The target is a fimbrial protein from Enterobacterales.

Target sequence: MMKTVLKATLITALITGPVLAADGNGKVQLSDLHFATAANGLQQIEGTGTNVSGGPVKTVIVKFNLLQNGAVIGNTAAMAENLEPGQQWKLQAPYDSITNKPDSFKVTELTVFNN

Starting minibinder: QEFFAAFLRSLDGGKRRTFRIALSIFIELVDAASSSSSDGDDDEFLLLARLLYRRIKRFRESARKD

Folding the sequences together gives this model.
Amino acid sequence: MMKTVLKATLITALITGPVLAADGNGKVQLSDLHFATAANGLQQIEGTGTNVSGGPVKTVIVKFNLLQNGAVIGNTAAMAENLEPGQQWKLQAPYDSITNKPDSFKVTELTVFNN
Amino acid sequence: QEFFAAFLRSLDGGKRRTFRIALSIFIELVDAASSSSSDGDDDEFLLLARLLYRRIKRFRESARKD
């Protein structure tokens, strides 16, 4: 059985401003996703994740396509570890901004691992 | 494992080229972990991905040396 679940509903956020609660098959919600600059000047996608599964979560992986004028030009991912029930975390998905000049992004996968 | 550990130490040196390579490897490890339907294979890819992601975060928060 490939999914322990949770791939759920692919949540497409082509619009960087609006926050959409990602149901992630009921385990993880994503909010406030936007482009940002990290402390050392590197570009990333930032946002907030919340463990809403009712239990501990060992690993969350969120995958993104990077888009320019509607075309996929690259991808990236963010990861979180060891989330207690209800725990929020700061989502950070770095990307290589020398090669990629995206103007938007889309969540393509949200996967929860308990190992 | 020894090569991977040496690579991680190189990333701690703060080079932007090493960061770009580390990010590419991280994405590949994440893809491997996500597409696997076997729990056993996921553990190993996830372990490596977690180690690499922690170093990438540290690099993002460090002062640039160049």

All structures and binding effects here are computed predictions; none is measured.

## Candidate 1

The binder's Ile56 and Lys57, in helix 3, graze the target's Pro94 and Gln92 respectively. Is I56V+K57A predicted to bind more tightly or more loosely than the starting design?

Neither; it binds about as well in the model, so the start remains the incumbent. Val56 still grazes target Pro94, while Ala57 has no lasting contact. Trimming such marginal contacts apparently costs little.

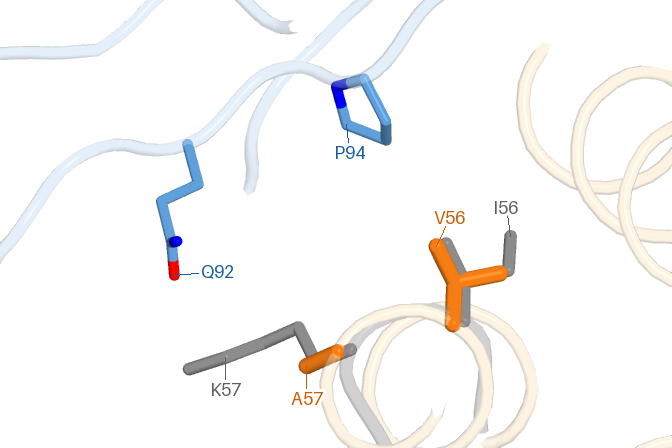
I56V+K57A beside target Gln92 and Pro94, with old side chains gray, new ones orange and target residues blue. Each close-up shows one of several predicted models, with close polar atoms joined by dashes; the discussion ignores those that don't recur across predictions.

## Candidate 2

Binder Ile27, in helix 2, rests against target Asn75 and Thr76. In helix 3, Asp42 has no lasting contact and Arg54 forms a salt bridge with target Glu81. True or false: I27V+D42G+R54Y would boost predicted affinity.

False; predicted affinity falls sharply, and no reliable pose emerges. A shorter hydrophobic side chain, a helix-loosening glycine and a lost charge pair could each contribute.

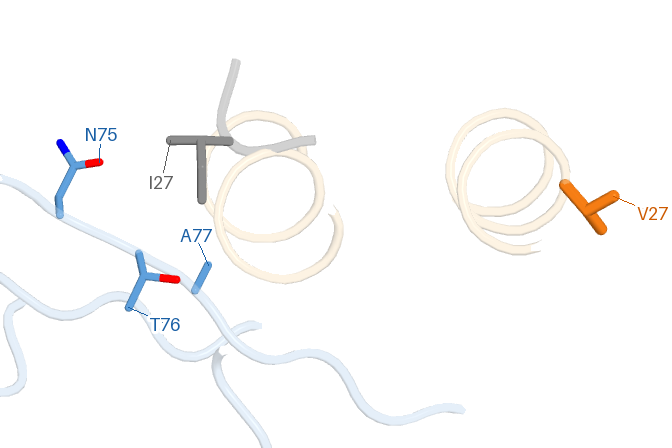
I27V, laid onto the earlier pose, near target Asn75, Thr76 and Ala77.

## Candidate 3

Binder Ser37 is an unengaged loop residue, and Leu46 lies against target Phe113. Binder Phe59, in the tail, touches target Leu42 and hydrogen-bonds through its backbone to Asn40. Is S37V+L46Y+F59L predicted to be beneficial, detrimental or neutral?

Strongly detrimental, with no trustworthy placement. Tyrosine may crowd the target's Phe113, or leucine may replace the tail's ring poorly; the edits cannot be separated.

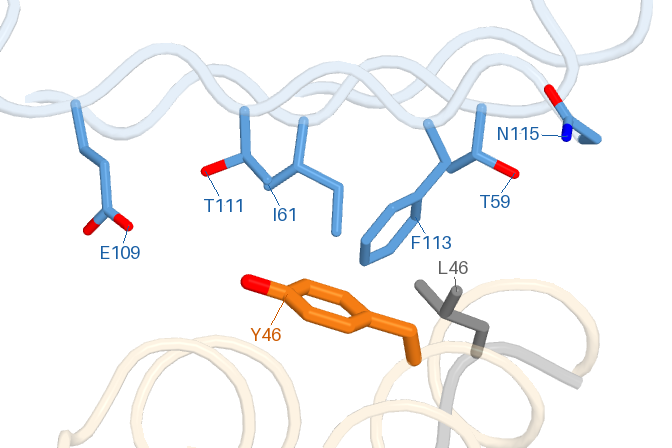
L46Y near target Thr59, Ile61, Glu109, Thr111, Phe113 and Asn115.

## Candidate 4

Binder Ser34, in helix 2, only brushes target Lys63, Glu109 and Phe113. Would S34I outcompete the incumbent in the prediction?

Yes, plausibly it would, and it becomes the incumbent. Ile34 settles against target Glu109 and Thr111, and binder Tyr53 gains contact with target Ala78. The larger, branched side chain probably covers carbon atoms on the target's strand that serine leaves exposed.

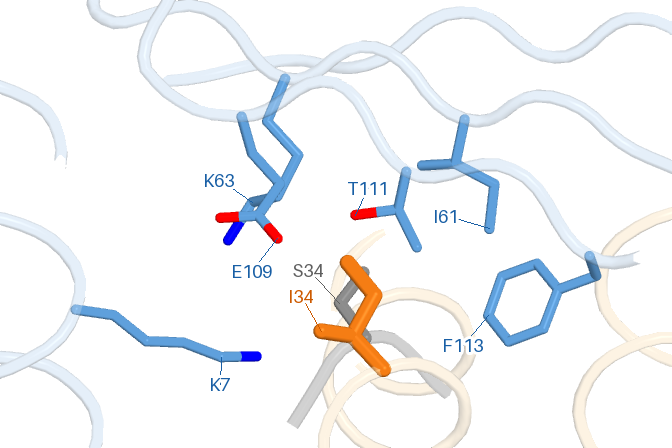
S34I near target Lys7, Ile61, Lys63, Glu109, Thr111 and Phe113.

## Candidate 5

Binder Ile34 now meets target Glu109 and Thr111, while Phe59 holds target Asn40 and Leu42. Weaker or stronger in the model: the binder with I34Y+F59E?

Much weaker, with no dependable pose. Tyrosine may be too bulky at 34, and glutamate is a poor chemical partner for the target's Leu42. Either could be responsible.

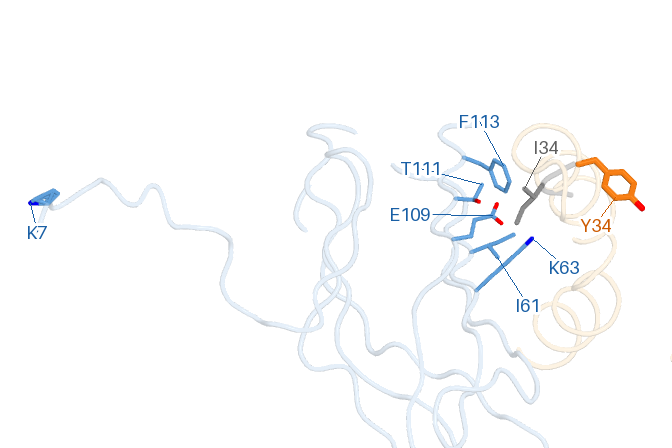
I34Y near target Lys7, Ile61, Lys63, Glu109, Thr111 and Phe113.

## Candidate 6

Binder Lys65, near the end of the tail, skims target Asn40. Is K65P predicted to give a better, worse or equivalent binder?

A far worse one, which the model cannot place with confidence. Losing so faint a contact does not explain this. Proline restricts the backbone and may disturb this particular tail's arrangement.

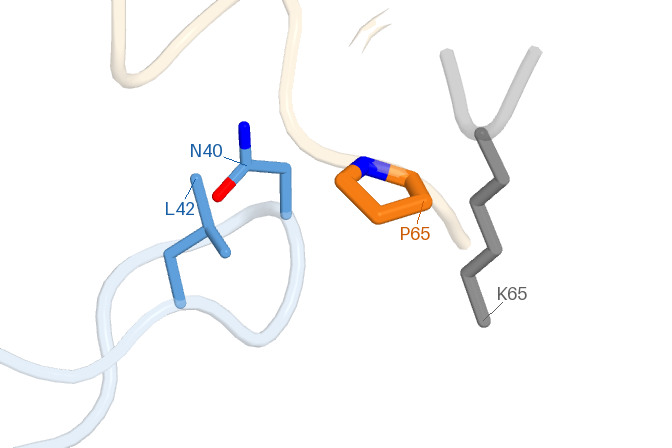
K65P, laid onto the earlier pose, near target Asn40 and Leu42.

## Candidate 7

Binder Arg16 and Phe59 both touch target Leu42, Phe59 also bonds to target Asn40, and Lys57 grazes target Gln92. Is R16L+K57R+F59L expected to bind more tightly or more loosely than the incumbent?

Far more loosely, and its pose is uncertain. Every candidate replacing Phe59 so far has fared badly, which suggests the ring matters, although each carries other edits too.

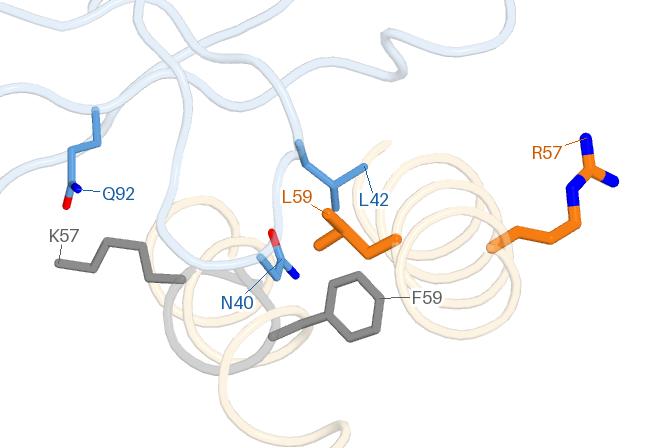
F59L and K57R, laid onto the earlier pose, near target Asn40, Leu42 and Gln92.

## Candidate 8

Binder Asp42 has no regular partner, Lys57 brushes target Gln92, and the tail's Ala63 brushes target Asn40. True or false: D42K+K57L+A63L would raise predicted affinity.

True, predicted affinity goes up, and all three edits carry forward. Lys42 reaches target Phe113, Leu57 nestles against target Gln92 and Pro94, and Leu63 touches target Leu42 and Asn40, hydrogen-bonding to the latter through its backbone. Binder Ala49 also meets target Met79, while Arg16 and Phe59 lose their hold on the target's Leu42 loop. Added nonpolar contact probably outweighs those losses, but no edit can claim the gain alone.

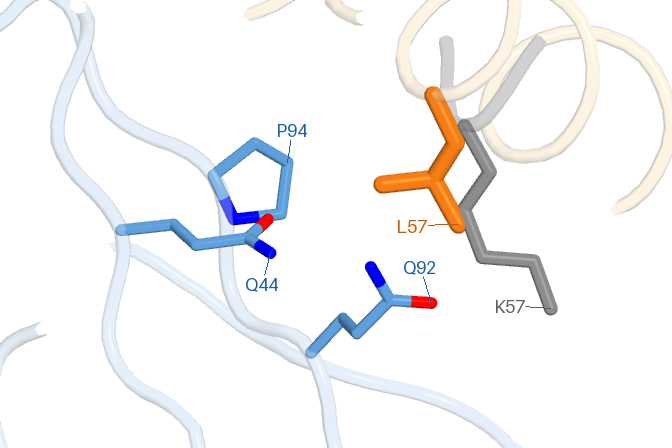
K57L near target Gln44, Gln92 and Pro94.

## Candidate 9

Binder Phe19, in helix 2, now only grazes target Tyr95, and Lys65 still skims target Asn40. Choose the predicted effect of F19Y+K65P: beneficial, detrimental or neutral.

Beneficial, so this becomes the incumbent. Tyr19 leans on target Leu42, while Pro65 has no lasting contact. Binder Phe59 regains target Asn40 and Leu42, as Arg60 releases target Asn40 and Gln44. Aromatic cover over the target's Leu42 may explain the gain. K65P hurt in candidate 6, so its effect evidently depends on the accompanying residues.

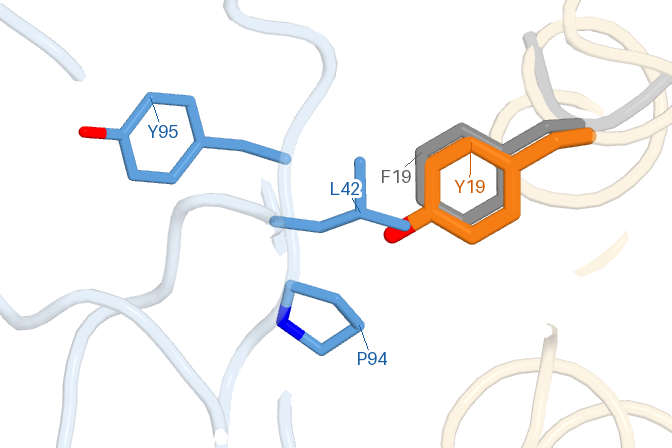
F19Y near target Leu42, Pro94 and Tyr95.

## Candidate 10

In helix 2, binder Ile27 lies against target Thr76 and Ala77, while Leu29 has no regular target contact. Would I27M+L29T be expected to outcompete the incumbent?

No, plausibly it would lose. Met27 keeps the same partners and Thr29 gains none, while binder Arg60 replaces Phe59 at target Asn40 and Leu42. The local contacts leave the drop unexplained; methionine's flexibility or threonine's lower helix propensity might contribute.

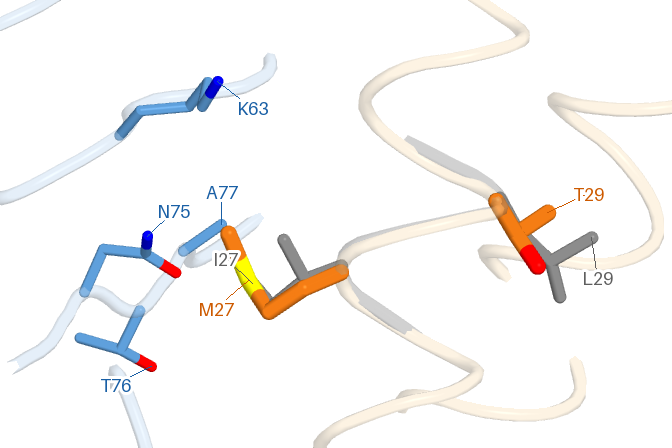
I27M+L29T near target Lys63, Asn75, Thr76 and Ala77.

## Candidate 11

Binder Phe26, in helix 2, covers target Ala77 and Met79, while Arg60 is currently unengaged. Is the binder with F26Y+R60I predicted to be weaker or stronger?

Weaker, despite new contacts. Tyr26 keeps both partners and hydrogen-bonds to target Ala77's backbone. Ile60 touches target Ala38, Leu42 and Gln44, with backbone bonds to Ala39 and Asn40. However, binder Val30 loses target Lys63 and Arg50 loses its contact with target Met79. Accommodating the hydroxyl may unsettle the central packing, though neither edit is isolated.

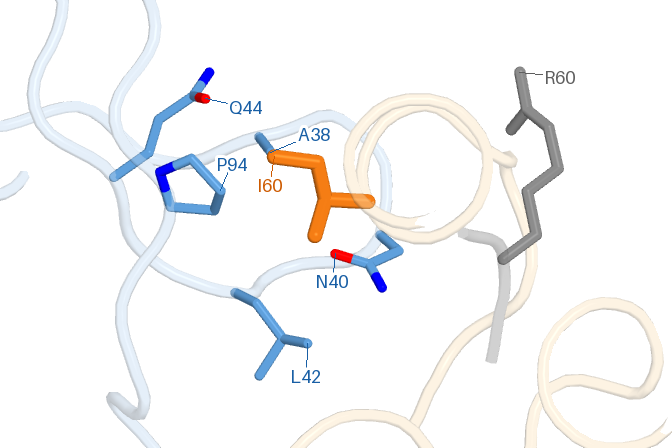
R60I, with the old binder laid onto the new pose, near target Ala38, Asn40, Leu42, Gln44 and Pro94.

## Candidate 12

Binder Phe26 covers target Ala77 and Met79, Val30 meets target Ile61 and Lys63, and Leu57 meets target Gln92 and Pro94. Evaluate F26I+V30S+L57I as modelled: better, worse or equivalent?

Much worse, and the pose shifts. Ile26 keeps only target Met79, Ser30 only Ile61, and Ile57 only Pro94. Binder Leu23 leaves the target's Pro94–Asp96 stretch, and Asp31 approaches the like-charged target Glu109. Shrinking the central hydrophobic side chains probably lets the helix slide.

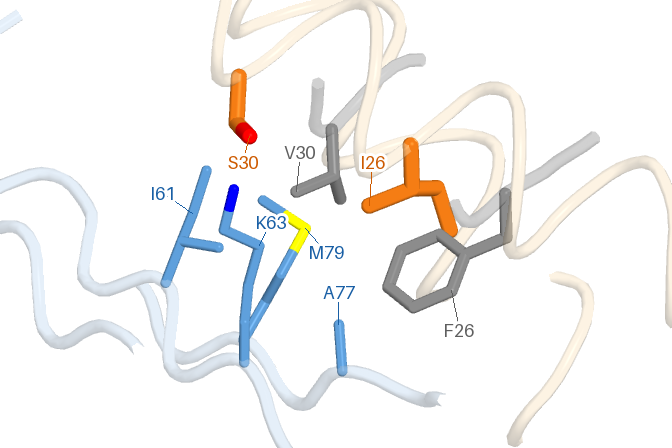
V30S and F26I near target Ile61, Lys63, Ala77 and Met79.

## Candidate 13

In helix 3, binder Arg50 touches target Met79 and forms a salt bridge with Glu81. Binder Tyr53 covers target Ala78 and Met79 and bonds to Gln92's backbone, while Ile56 touches target Pro94. Does the model have R50S+Y53H+I56L binding more tightly or more loosely?

Far more loosely, with no credible pose. Serine cannot supply the salt bridge and histidine offers a smaller ring, so helix 3 plausibly loses several supports together.

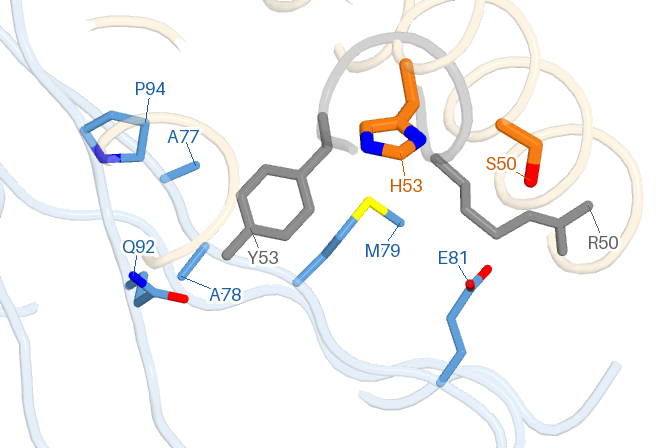
Y53H and R50S, laid onto the earlier pose, near target Ala77, Ala78, Met79, Glu81, Gln92 and Pro94.

## Candidate 14

Binder Leu23, in helix 2, sits against target Pro94, Tyr95 and Asp96. True or false: L23D would improve predicted affinity.

False; predicted affinity goes down. Asp23 keeps target Tyr95 and hydrogen-bonds to Asp96's backbone, but loses Pro94. Binder Arg16, Tyr19 and Leu57 also lose contacts, though Arg60 gains some. One hydrogen bond probably cannot repay lost hydrophobic packing and a negative charge placed beside the target's Asp96.

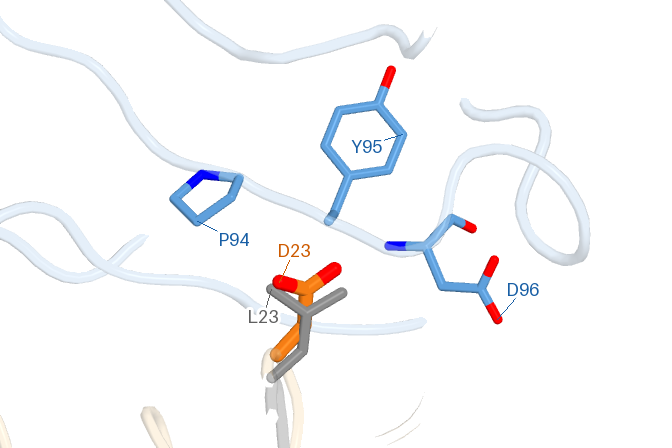
L23D near target Pro94, Tyr95 and Asp96.

## Candidate 15

Binder Asp12, in helix 1, and Arg60 have no lasting target contacts, while Ile27 meets target Thr76 and Ala77. Which prediction fits D12A+I27M+R60I: beneficial, detrimental or neutral?

Strongly detrimental. Ala12 stays unengaged, Met27 keeps its partners, and Ile60 touches target Leu42 and Pro94 with a backbone bond to Asn40. These contacts do not explain the decline. I27M and R60I each appeared in an earlier losing candidate, but neither is tested alone.

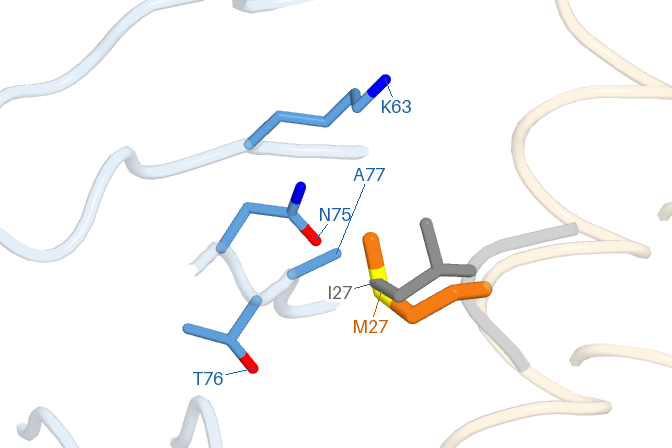
I27M near target Lys63, Asn75, Thr76 and Ala77.

## Candidate 16

Binder Tyr53 covers target Ala78 and Met79 and hydrogen-bonds to Gln92's backbone. Would Y53H alone be predicted to outcompete the incumbent?

No, plausibly it would lose. His53 keeps target Met79 and the hydrogen bond, but trades Ala78 for Pro94. The smaller, more polar ring probably covers this patch less well. The drop is milder than in candidate 13, suggesting that R50S or I56L added to that loss.

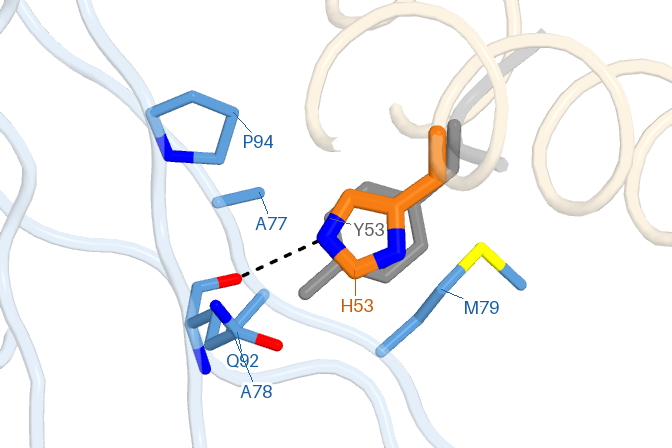
Y53H near target Ala77, Ala78, Met79, Gln92 and Pro94.

## What the target wants

The best design is candidate 9, carrying F19Y+S34I+D42K+K57L+A63L+K65P. It has a confidently modelled interface and is predicted to bind far better than the start.

Final sequence: QEFFAAFLRSLDGGKRRTYRIALSIFIELVDAAISSSSDGDKDEFLLLARLLYRRILRFRESLRPD

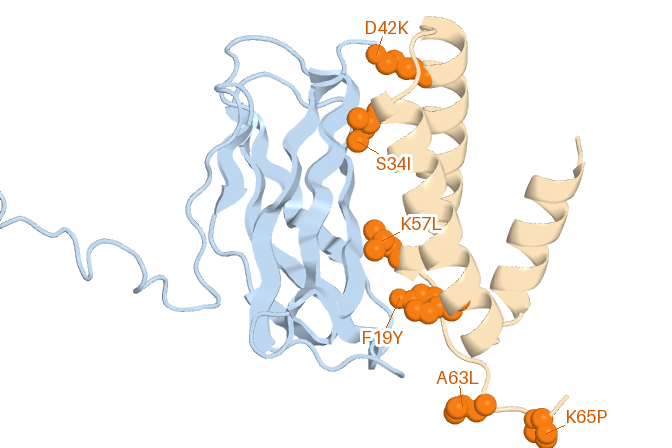
The final complex, with the target pale blue, the binder pale orange and side chains that differ from the start as orange spheres.

The predictions favor broad hydrophobic coverage by binder helices 2 and 3. Single edits give the clearest evidence: isoleucine at 34 against target Glu109, leucine at 23 against target Pro94–Asp96, and tyrosine at 53 over target Ala78 and Met79.

Combined edits suggest keeping binder Phe26, Ile27 and Val30 over target Ile61, Lys63 and Thr76–Met79, and Leu57 against target Gln92 and Pro94. They also favor binder Lys42 and Leu46 beside target Phe113, and aromatic rings at 19 and 59 around target Leu42. Complementary charges accompany this packing, with binder Asp31 pairing with target Lys63 and binder Arg50 with target Glu81.

The predictions discourage shrinking the central side chains, putting an acid at 23, or trading hydrophobic cover for a hydrogen bond. Extra tail contacts do not reliably help, and a tail proline needs judging within its full sequence.